# Nanobody substitutions against a Streptomyces anti-sigma factor antagonist

The target is an anti-sigma factor antagonist from Streptomyces: MVGEDGIRMRVEHREAGVAVVTLAGEIDTWNLPTLRESLGLLPDDGVHHLVLDLSGVEFLESGGLSVMIELYRRLHRKGGSLRLAAVPEWLRQVLETTGLEQILPAHFDVPAALAAVPTNPSSA

The starting nanobody, numbered sequentially along its chain: EVQLQASGGGLVQAGGSLRLSCAASRSLFRFGTGGWYRQAPGKQRELVASIFSDDLTLYPDSVKGRFAISRDNAENTVYLQMNSLKPEDTAVYYCNTQNRRLKVFWGQGTQVTVSS

Predicted starting complex, target first:
């Protein structure tokens, strides 16, 4: 579990190439660079499909949106996906306002997000 | 405290171009998002471009390839270059920014009218 003051991150590897990351607490200027680096390791380490569980996120500074977009682009270039789960209502409104819901699909919970992960990427 | 000033609207022929500007009274665009939105009569306000603090940009399909958002942090200004304009682009265009706490600040709108 990777942590900084005010933010907790837990990575759970599932099937090959699939991971769930649970974030809790506050994503701010102090911990944002570490969070960016830690999440960036997952695509480098063979993760193709990533689910971000945001149920515990209490605060997100604007740079946190950019981290999610960068992660989306890296996964997408590799034929993978990024999905959000359990997004707090205040953050869902931000995603809608910025248009990010168009590229960061939000699911009710982690099981729903995992069910949406492609099981056969070659069929695309 | 935070003031946004949008300008550059006007009347243009279909196929033409316009460049909108949104100047902020403070250095908000360096650390936050910038956005352009439009609202046609009887329609809901819709996003046409977003720019994030790391210069990533996002566009809906309706304007992708025709519109470009950019930022000049030295001038505290965000721009929207609109090319290949169509009559359906006719709307009042608004800019916004979000501070680090994601609080939204809106500018006053500028009318863009595209004649066929």
């Amino acid at each position: 579990m990777v942590g900084e003051d005010g933010i907790r991150m837990r990575v759970e590897h599932r099937e090959a190439g699939v991971a769930v990351v649970t974030l809790a607490g506050e994503i701010d200027t102090w911990n944002l660079p570490t969070l960016r680096e830690s999440l960036g390791l997952l695509p480098d380490d063979g993760v193709h499909h990533l689910v971000l569980d945001l149920s515990g996120v209490e605060f997100l500074e604007s740079g946190g949106l950019s981290v999610m977009i960068e992660l989306y682009r890296r996964l997408h270039r590799k034929g993978g996906s990024l999905r959000l789960a359990a997004v707090p209502e205040w953050l869902r409104q931000v995603l809608e306002t910025t248009g990010l819901e168009q590229i960061l699909p939000a699911h009710f919970d982690v099981p729903a997000a995992l069910a949406a992960v492609p099981t056969n990427p070659s069929s695309a | 405290e935070v003031q946004l000033q949008a300008s550059g609207g006007g009347l243009v022929q279909a196929g033409g171009s316009l460049r909108l500007s949104c100047a902020a009274s403070r250095s908000l665009f360096r650390f936050g998002t910038g956005g352009w939105y439009r609202q046609a009569p009887g329609k809901q306000r819709e996003l046409v471009a977003s720019i994030f603090s790391d210069d990533l940009t996002l566009y809906p399909d309706s304007v992708k390839g025709r519109f470009a958002i950019s930022r000049d942090n030295a001038e505290n200004t965000v721009y929207l270059q609109m090319n290949s304009l169509k009559p359906e682009d006719t709307a009042v265009y608004y800019c916004n920014t979000q501070n680090r706490r994601l609080k939204v600040f809106w500018g006053q709108g500028t009318q863009v009218t595209v004649s066929s």

All structures and binding effects here are computed, not measured, and may be mistaken.

1. Is the S50D/F52Y/R101T mutant predicted to bind more strongly or more weakly than the starting design, our first template? Far more weakly. In the template's CDR2, Ser50 hydrogen-bonds to the backbone of target Thr98, and Phe52 sits against target Leu65, Ile69, Thr98 and Leu100. Arg101 in CDR3 rests on target Phe59. The mutant yields no reliable pose. Added charge and polarity beside a greasy patch may be to blame, but no single substitution is isolated.

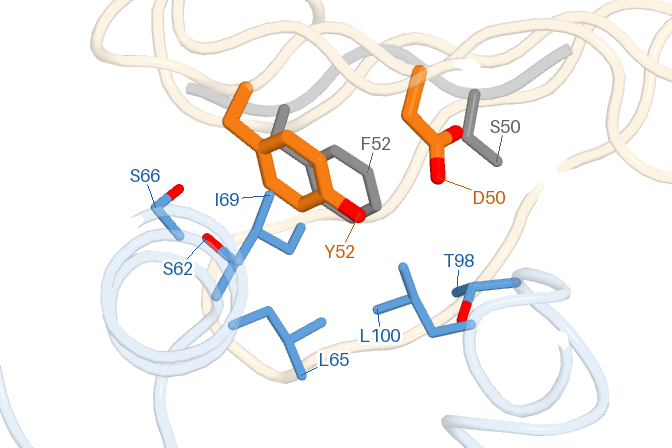
F52Y and S50D near target Leu65, Ile69, Thr98 and Leu100, with old side chains in gray, new ones in orange and target residues in blue. Throughout, dashed lines are the polar contacts of just the one model drawn; the text goes by what most predictions agree on, which may be fewer bonds.

2. Gain, loss or no change from R100I? A large predicted loss. The binder's Arg100, in CDR3, makes a backbone-to-backbone hydrogen bond with target Ser62, and with isoleucine the model finds no convincing complex. Since that bond uses no side-chain atoms, the branched isoleucine may disturb the loop's shape, or the positive charge may matter near target Glu61.

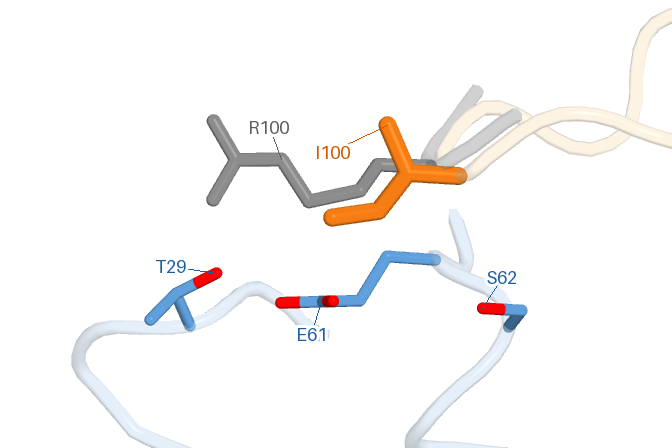
R100I with target Thr29, Glu61 and Ser62.

3. What is the verdict on Q98L: tighter, looser or the same? Tighter, by prediction. The binder's Gln98, in CDR3, only grazes target Leu65, Val94, Thr97 and Thr98, whereas leucine settles against Thr98. A nonpolar side chain probably suits this largely nonpolar surface better than an amide. Elsewhere, binder Leu47 leaves target Thr98, and binder Asp54 is no longer near the like charge of target Glu70. This mutant becomes the template.

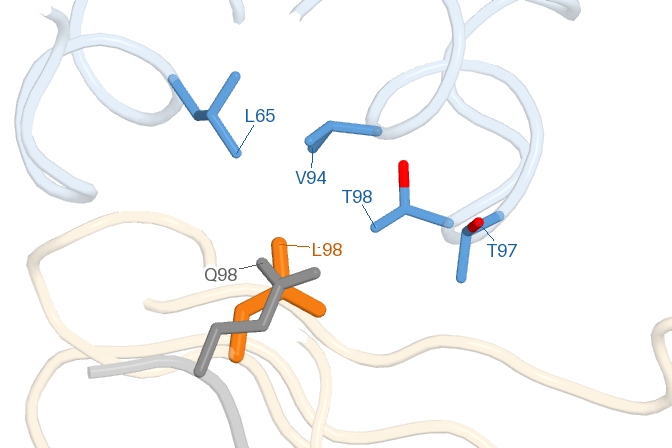
Q98L with target Leu65, Val94, Thr97 and Thr98.

4. How does F52V/L56N/L102F affect the bound state? It is strongly destabilised in the model. In CDR2, Val52 keeps target Ile69 but loses the phenylalanine's reach to Thr98 and Leu100. Asn56 also stays on Ile69, trading the leucine's packing on target Arg73 for hydrogen bonds to Arg73 and Ser66. In CDR3, Phe102 adds target Trp90 to the leucine's contacts, while binder Arg100 loses its backbone bond to Ser62. The new contacts apparently cannot make up for the lost ones.

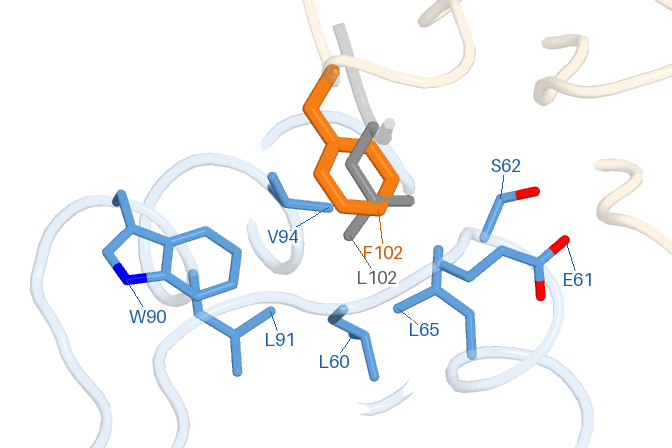
L102F among target Leu60, Ser62, Leu65, Trp90 and Val94.

5. What is the net effect of L56F on binding? A predicted gain. The binder's Leu56 lies against Ile69 and Arg73 on a target helix, and phenylalanine keeps both while extending to target Ile103. The broad ring likely covers more nonpolar surface, including the hydrocarbon stem of the arginine. Phe56 joins the template.

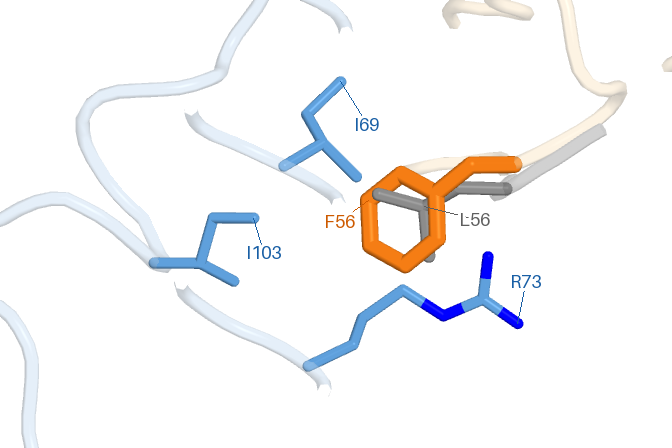
L56F with target Ile69, Arg73 and Ile103.

6. Does L58Y make a stronger or a weaker binder than the template? A weaker one is expected. Leu58 in CDR2 nestles against target Gly99 and Leu100. Tyrosine instead lies on target Gln102 and Ile103 and hydrogen-bonds to Gln102. Meanwhile, binder Ser50 loses its bond to the backbone of target Thr98, and framework Tyr37 moves from Thr97 to Thr98. The larger ring seems to gain its hydrogen bond by unsettling its neighbours.

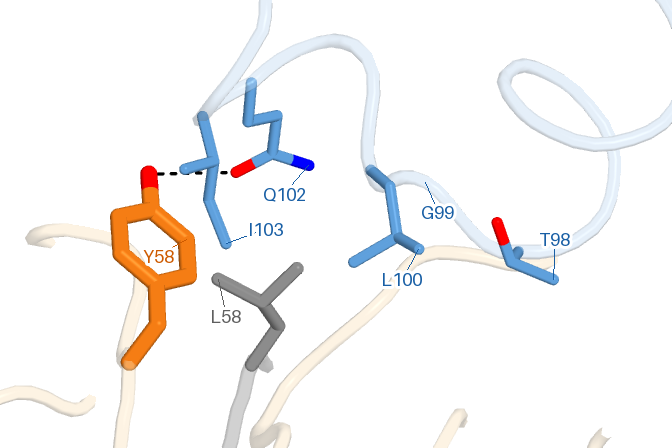
L58Y with target Gly99, Leu100, Gln102 and Ile103.

7. Does N99A bring a gain, a loss or no change? A loss, according to the model. Asparagine and alanine at this CDR3 position both just brush target Ser62, and binder Arg100 and Leu102 even pick up contact with target Glu61. The contacts do not explain the result, though Asn99 may help shape the loop.

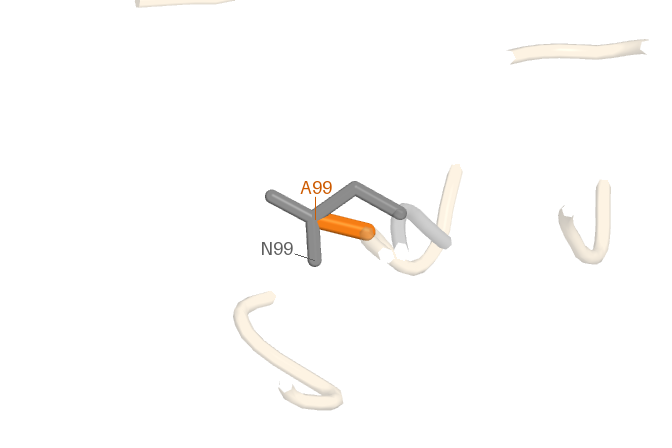
N99A, with no target residue close enough to be drawn.

8. Tighter, looser or the same with T33H/F52L/Y59N? Predicted binding is looser. In CDR1, His33 presses on target Thr98, which the threonine only skims. Leu52 retains the phenylalanine's partners, target Ile69, Thr98 and Leu100, and binder position 59 stays at the fringe of target Gln102. Little changes on paper, so the cause is unclear. Leucine may fill the space less well than a ring, but either companion substitution could be responsible.

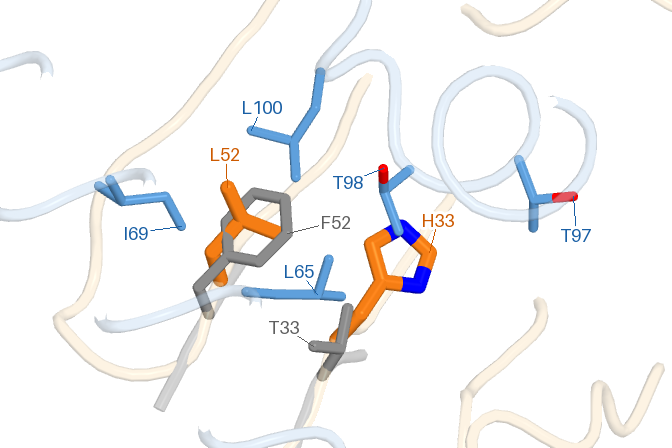
F52L and T33H with target Leu65, Ile69, Thr97, Thr98 and Leu100.

9. What does L98F do to the bound state? The model says it is stabilised. Where the binder's Leu98 rests on target Thr98 alone, phenylalanine spreads across Val94, Thr97 and Thr98. Binder Phe52 also regains target Leu65, and binder Asp54 meets target Ser66. Fuller nonpolar coverage of this helix is a plausible reason, and Phe98 is carried forward.

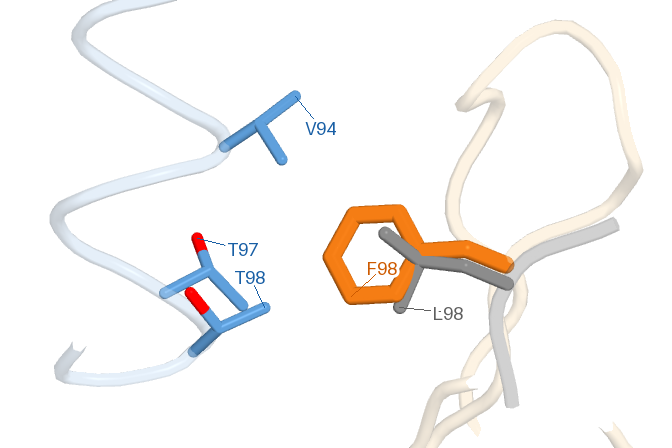
L98F with target Val94, Thr97 and Thr98.

10. What is the net result of F52I/R100S/L102Y? A net loss in predicted binding. Ile52 touches the same target residues as phenylalanine. Tyr102 keeps the leucine's contacts, reaches target Trp90 and hydrogen-bonds to the backbone of target Ser62. Ser100, however, lacks the arginine's backbone bond to Ser62 and only hovers near target Phe59, Leu60 and Glu61. That may be the costly change, although the mutant does not separate it from the others.

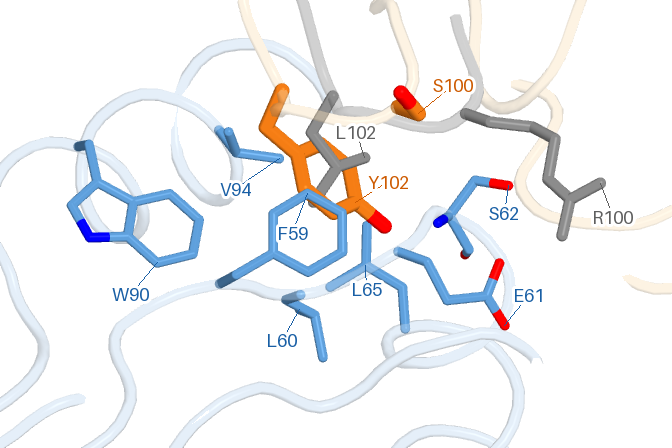
L102Y and R100S with target Phe59, Leu60, Glu61, Ser62, Trp90 and Val94.

11. Which better describes the L58E mutant, stronger or weaker? Much weaker, in the prediction. Glutamate abandons the leucine's seat on target Gly99 and Leu100 and scarcely reaches Ile103. Binder Phe52 also loses target Leu65 and Thr98. A carboxylate is costly to bury against nonpolar groups, and together with the tyrosine result, this suggests a spot suited to a medium-sized aliphatic side chain.

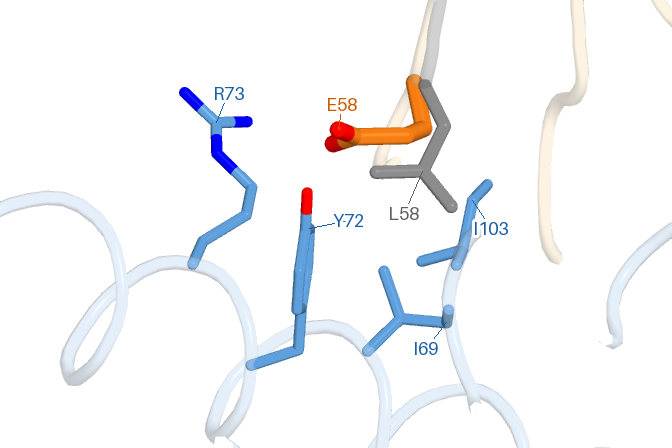
L58E with target Ile69, Tyr72, Arg73 and Ile103, the old binder laid onto the new pose.

12. Gain, loss or no change from S50Y/Y59F/L102F? A large computed loss. Tyr50 leans on target Leu100 but gives up the serine's hydrogen bond to the backbone of target Thr98. Binder Phe59 has no lasting contact, while Phe102 adds target Glu61 and Trp90. The pose shifts, with binder Tyr37 moving from Thr97 to Thr98 and binder Phe52 losing Thr98. Extra bulk at 50, 102 or both may push the nanobody out of place.

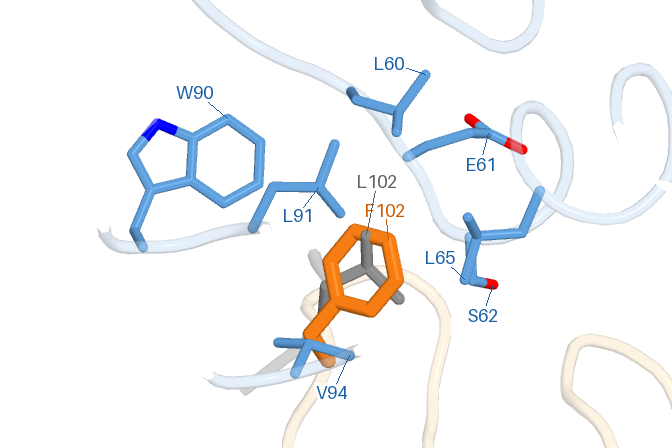
L102F with target Leu60, Glu61, Ser62, Leu65, Trp90 and Val94.

13. What is the verdict on F98G? Far looser predicted binding. With no side chain, the binder's Gly98 surrenders the ring's contacts with target Val94, Thr97 and Thr98. A backbone hydrogen bond from binder Phe31 to target Ser62 reappears but does not compensate. Glycine probably leaves a gap over the helix and may also make CDR3 floppier.

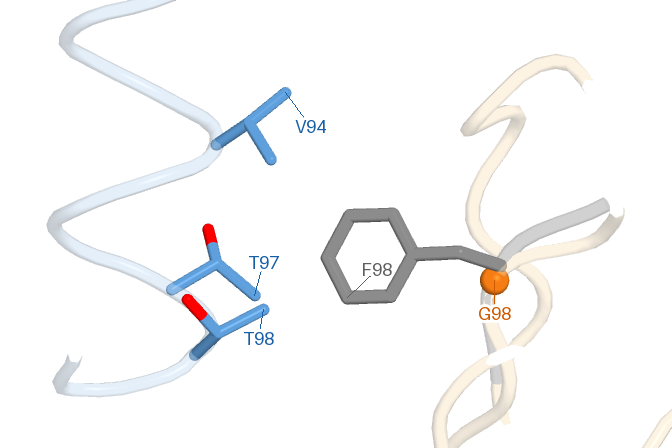
F98G with target Val94, Thr97 and Thr98.

14. How would you characterise the impact of R100K on the bound state? It is essentially unaltered in the model. The binder's Lys100 preserves the backbone bond to target Ser62 and lies against target Glu61. Unlike isoleucine, lysine shares arginine's length, flexibility and charge, which may be what this position needs. The template keeps Arg100.

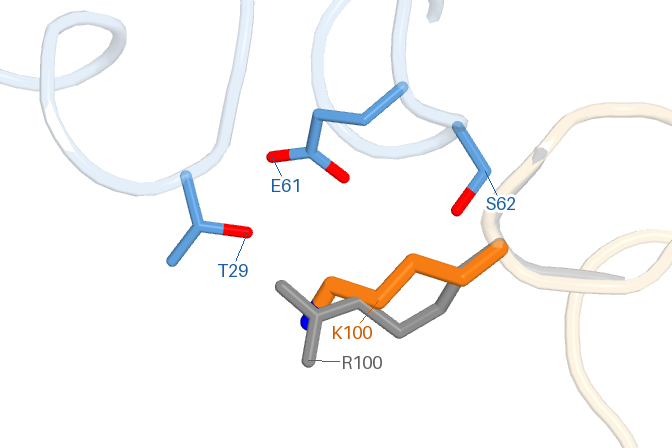
R100K with target Thr29, Glu61 and Ser62.

15. What is the net effect of F56H? Predicted binding drops. The binder's His56 still touches target Ile69 but loses Arg73 and Ile103. Its ring is smaller and more polar than phenylalanine's, so hydrophobic area seems to matter more here than aromaticity alone.

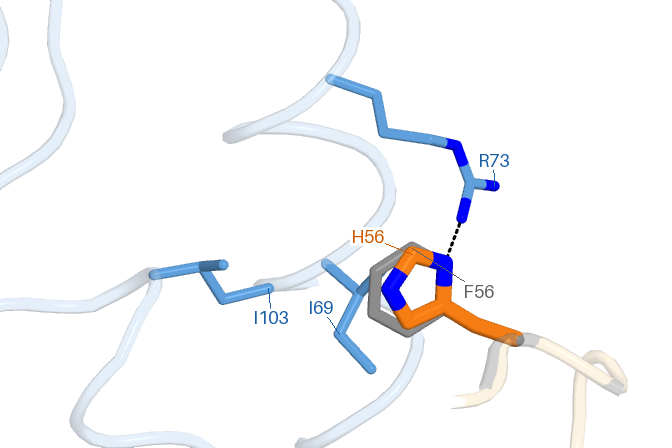
F56H with target Ile69, Arg73 and Ile103.

16. Is the L102P mutant a stronger binder or a weaker one? It is predicted to be far weaker. The binder's Leu102 tucks in among target Leu60, Ser62, Leu65 and Val94, and proline holds none of them. The backbone bond to Ser62 passes from binder Arg100 to Asn99, and binder Phe98 slides from target Thr97 and Thr98 to Ser62 and Leu65. Proline likely both removes a hydrophobic anchor and reshapes CDR3.

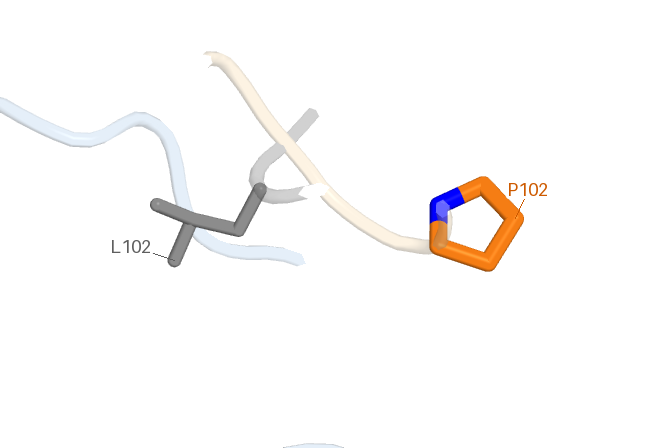
L102P, with the old binder laid onto the new pose and no target residue close enough to be drawn.

17. Gain, loss or no change from Y59F? No appreciable change is predicted. With or without its hydroxyl, this CDR2 ring only skirts target Gln102. The result suggests that the substitutions at 50 and 102 drove the loss in mutant 12. Tyr59 stays in the template.

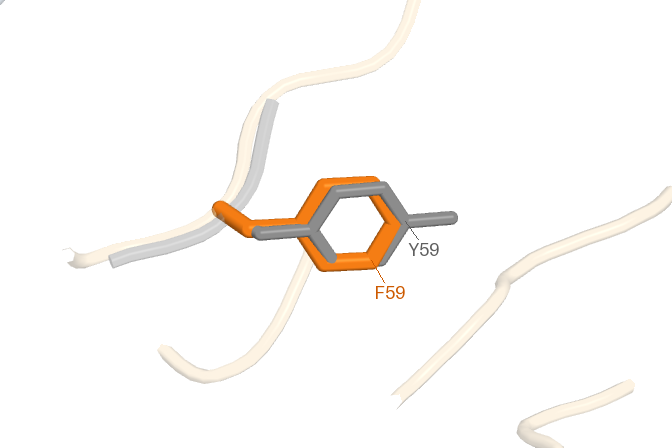
Y59F, with no target residue close enough to be drawn.

18. Tighter, looser or the same with L28V/F31D/F98V? Tighter, the model says. In CDR1, position 28 stays clear of the target, while Asp31 makes a backbone hydrogen bond to target Ser62 that the template's Phe31 lacks. Val98 keeps only target Thr98 of the ring's partners, but binder Val104 now meets Thr97 and binder Leu102 meets Glu61. Other contacts fade, including binder Phe52 on target Leu65 and binder Arg101 on target Phe59. No substitution can be credited alone, and all three enter the template.

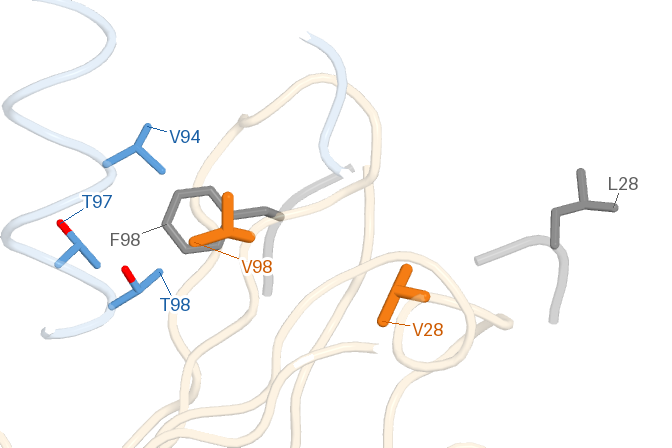
F98V and L28V, with target Val94, Thr97 and Thr98.

19. What does F56T do to the bound state? It is predicted to destabilise it. The binder's Thr56 still contacts target Ile69 and Arg73, and even hydrogen-bonds to Arg73, but falls short of Ile103. As with histidine, a smaller polar side chain seems a poor exchange for the broad nonpolar ring.

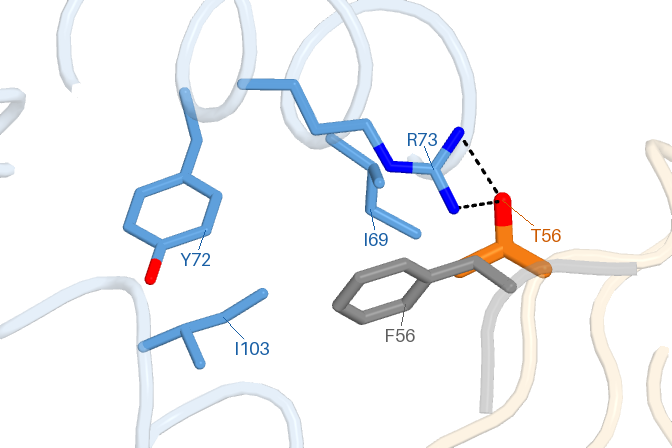
F56T with target Ile69, Tyr72, Arg73 and Ile103.

The best design is mutant 18, which carries L28V, F31D, L56F and Q98V relative to the start and is predicted to bind far better, with a confidently modelled interface.

Its sequence is: EVQLQASGGGLVQAGGSLRLSCAASRSVFRDGTGGWYRQAPGKQRELVASIFSDDFTLYPDSVKGRFAISRDNAENTVYLQMNSLKPEDTAVYYCNTVNRRLKVFWGQGTQVTVSS

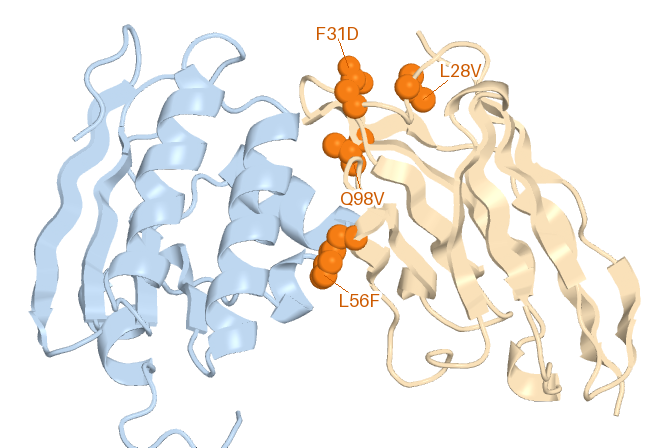
The final complex, with the target in pale blue, the binder in pale orange and side chains that differ from the start as orange spheres.

The predictions favor a binder that covers this target's nonpolar patches closely. In CDR2, that means Phe52 over target Ile69, Thr98 and Leu100, Phe56 across Ile69, Arg73 and Ile103, and Leu58 against Gly99 and Leu100. In CDR3, they favor Leu102 among target Leu60, Leu65 and Val94, and a hydrophobic residue at 98 facing target Thr98. Phenylalanine beats leucine there, while valine is tested only alongside the CDR1 substitutions.

The favored polar contacts go largely to the target's backbone: binder Tyr37 to Thr97, Ser50 to Thr98, and Arg100 to Ser62. Position 100 prefers a long, positive side chain, and in the final model its arginine forms a salt bridge with target Glu61 and a hydrogen bond to Thr29. Asn99 is worth keeping despite its slight contact.

The predictions argue against smaller polar residues at 56, tyrosine or glutamate at 58, glycine at 98, isoleucine at 100 and proline at 102. Replacing Ser50 or Phe52, or placing a ring at 102, also fares poorly, though only ever in combination with other substitutions. On this surface, a new hydrogen bond is seldom predicted to repay the loss of a good hydrophobic fit.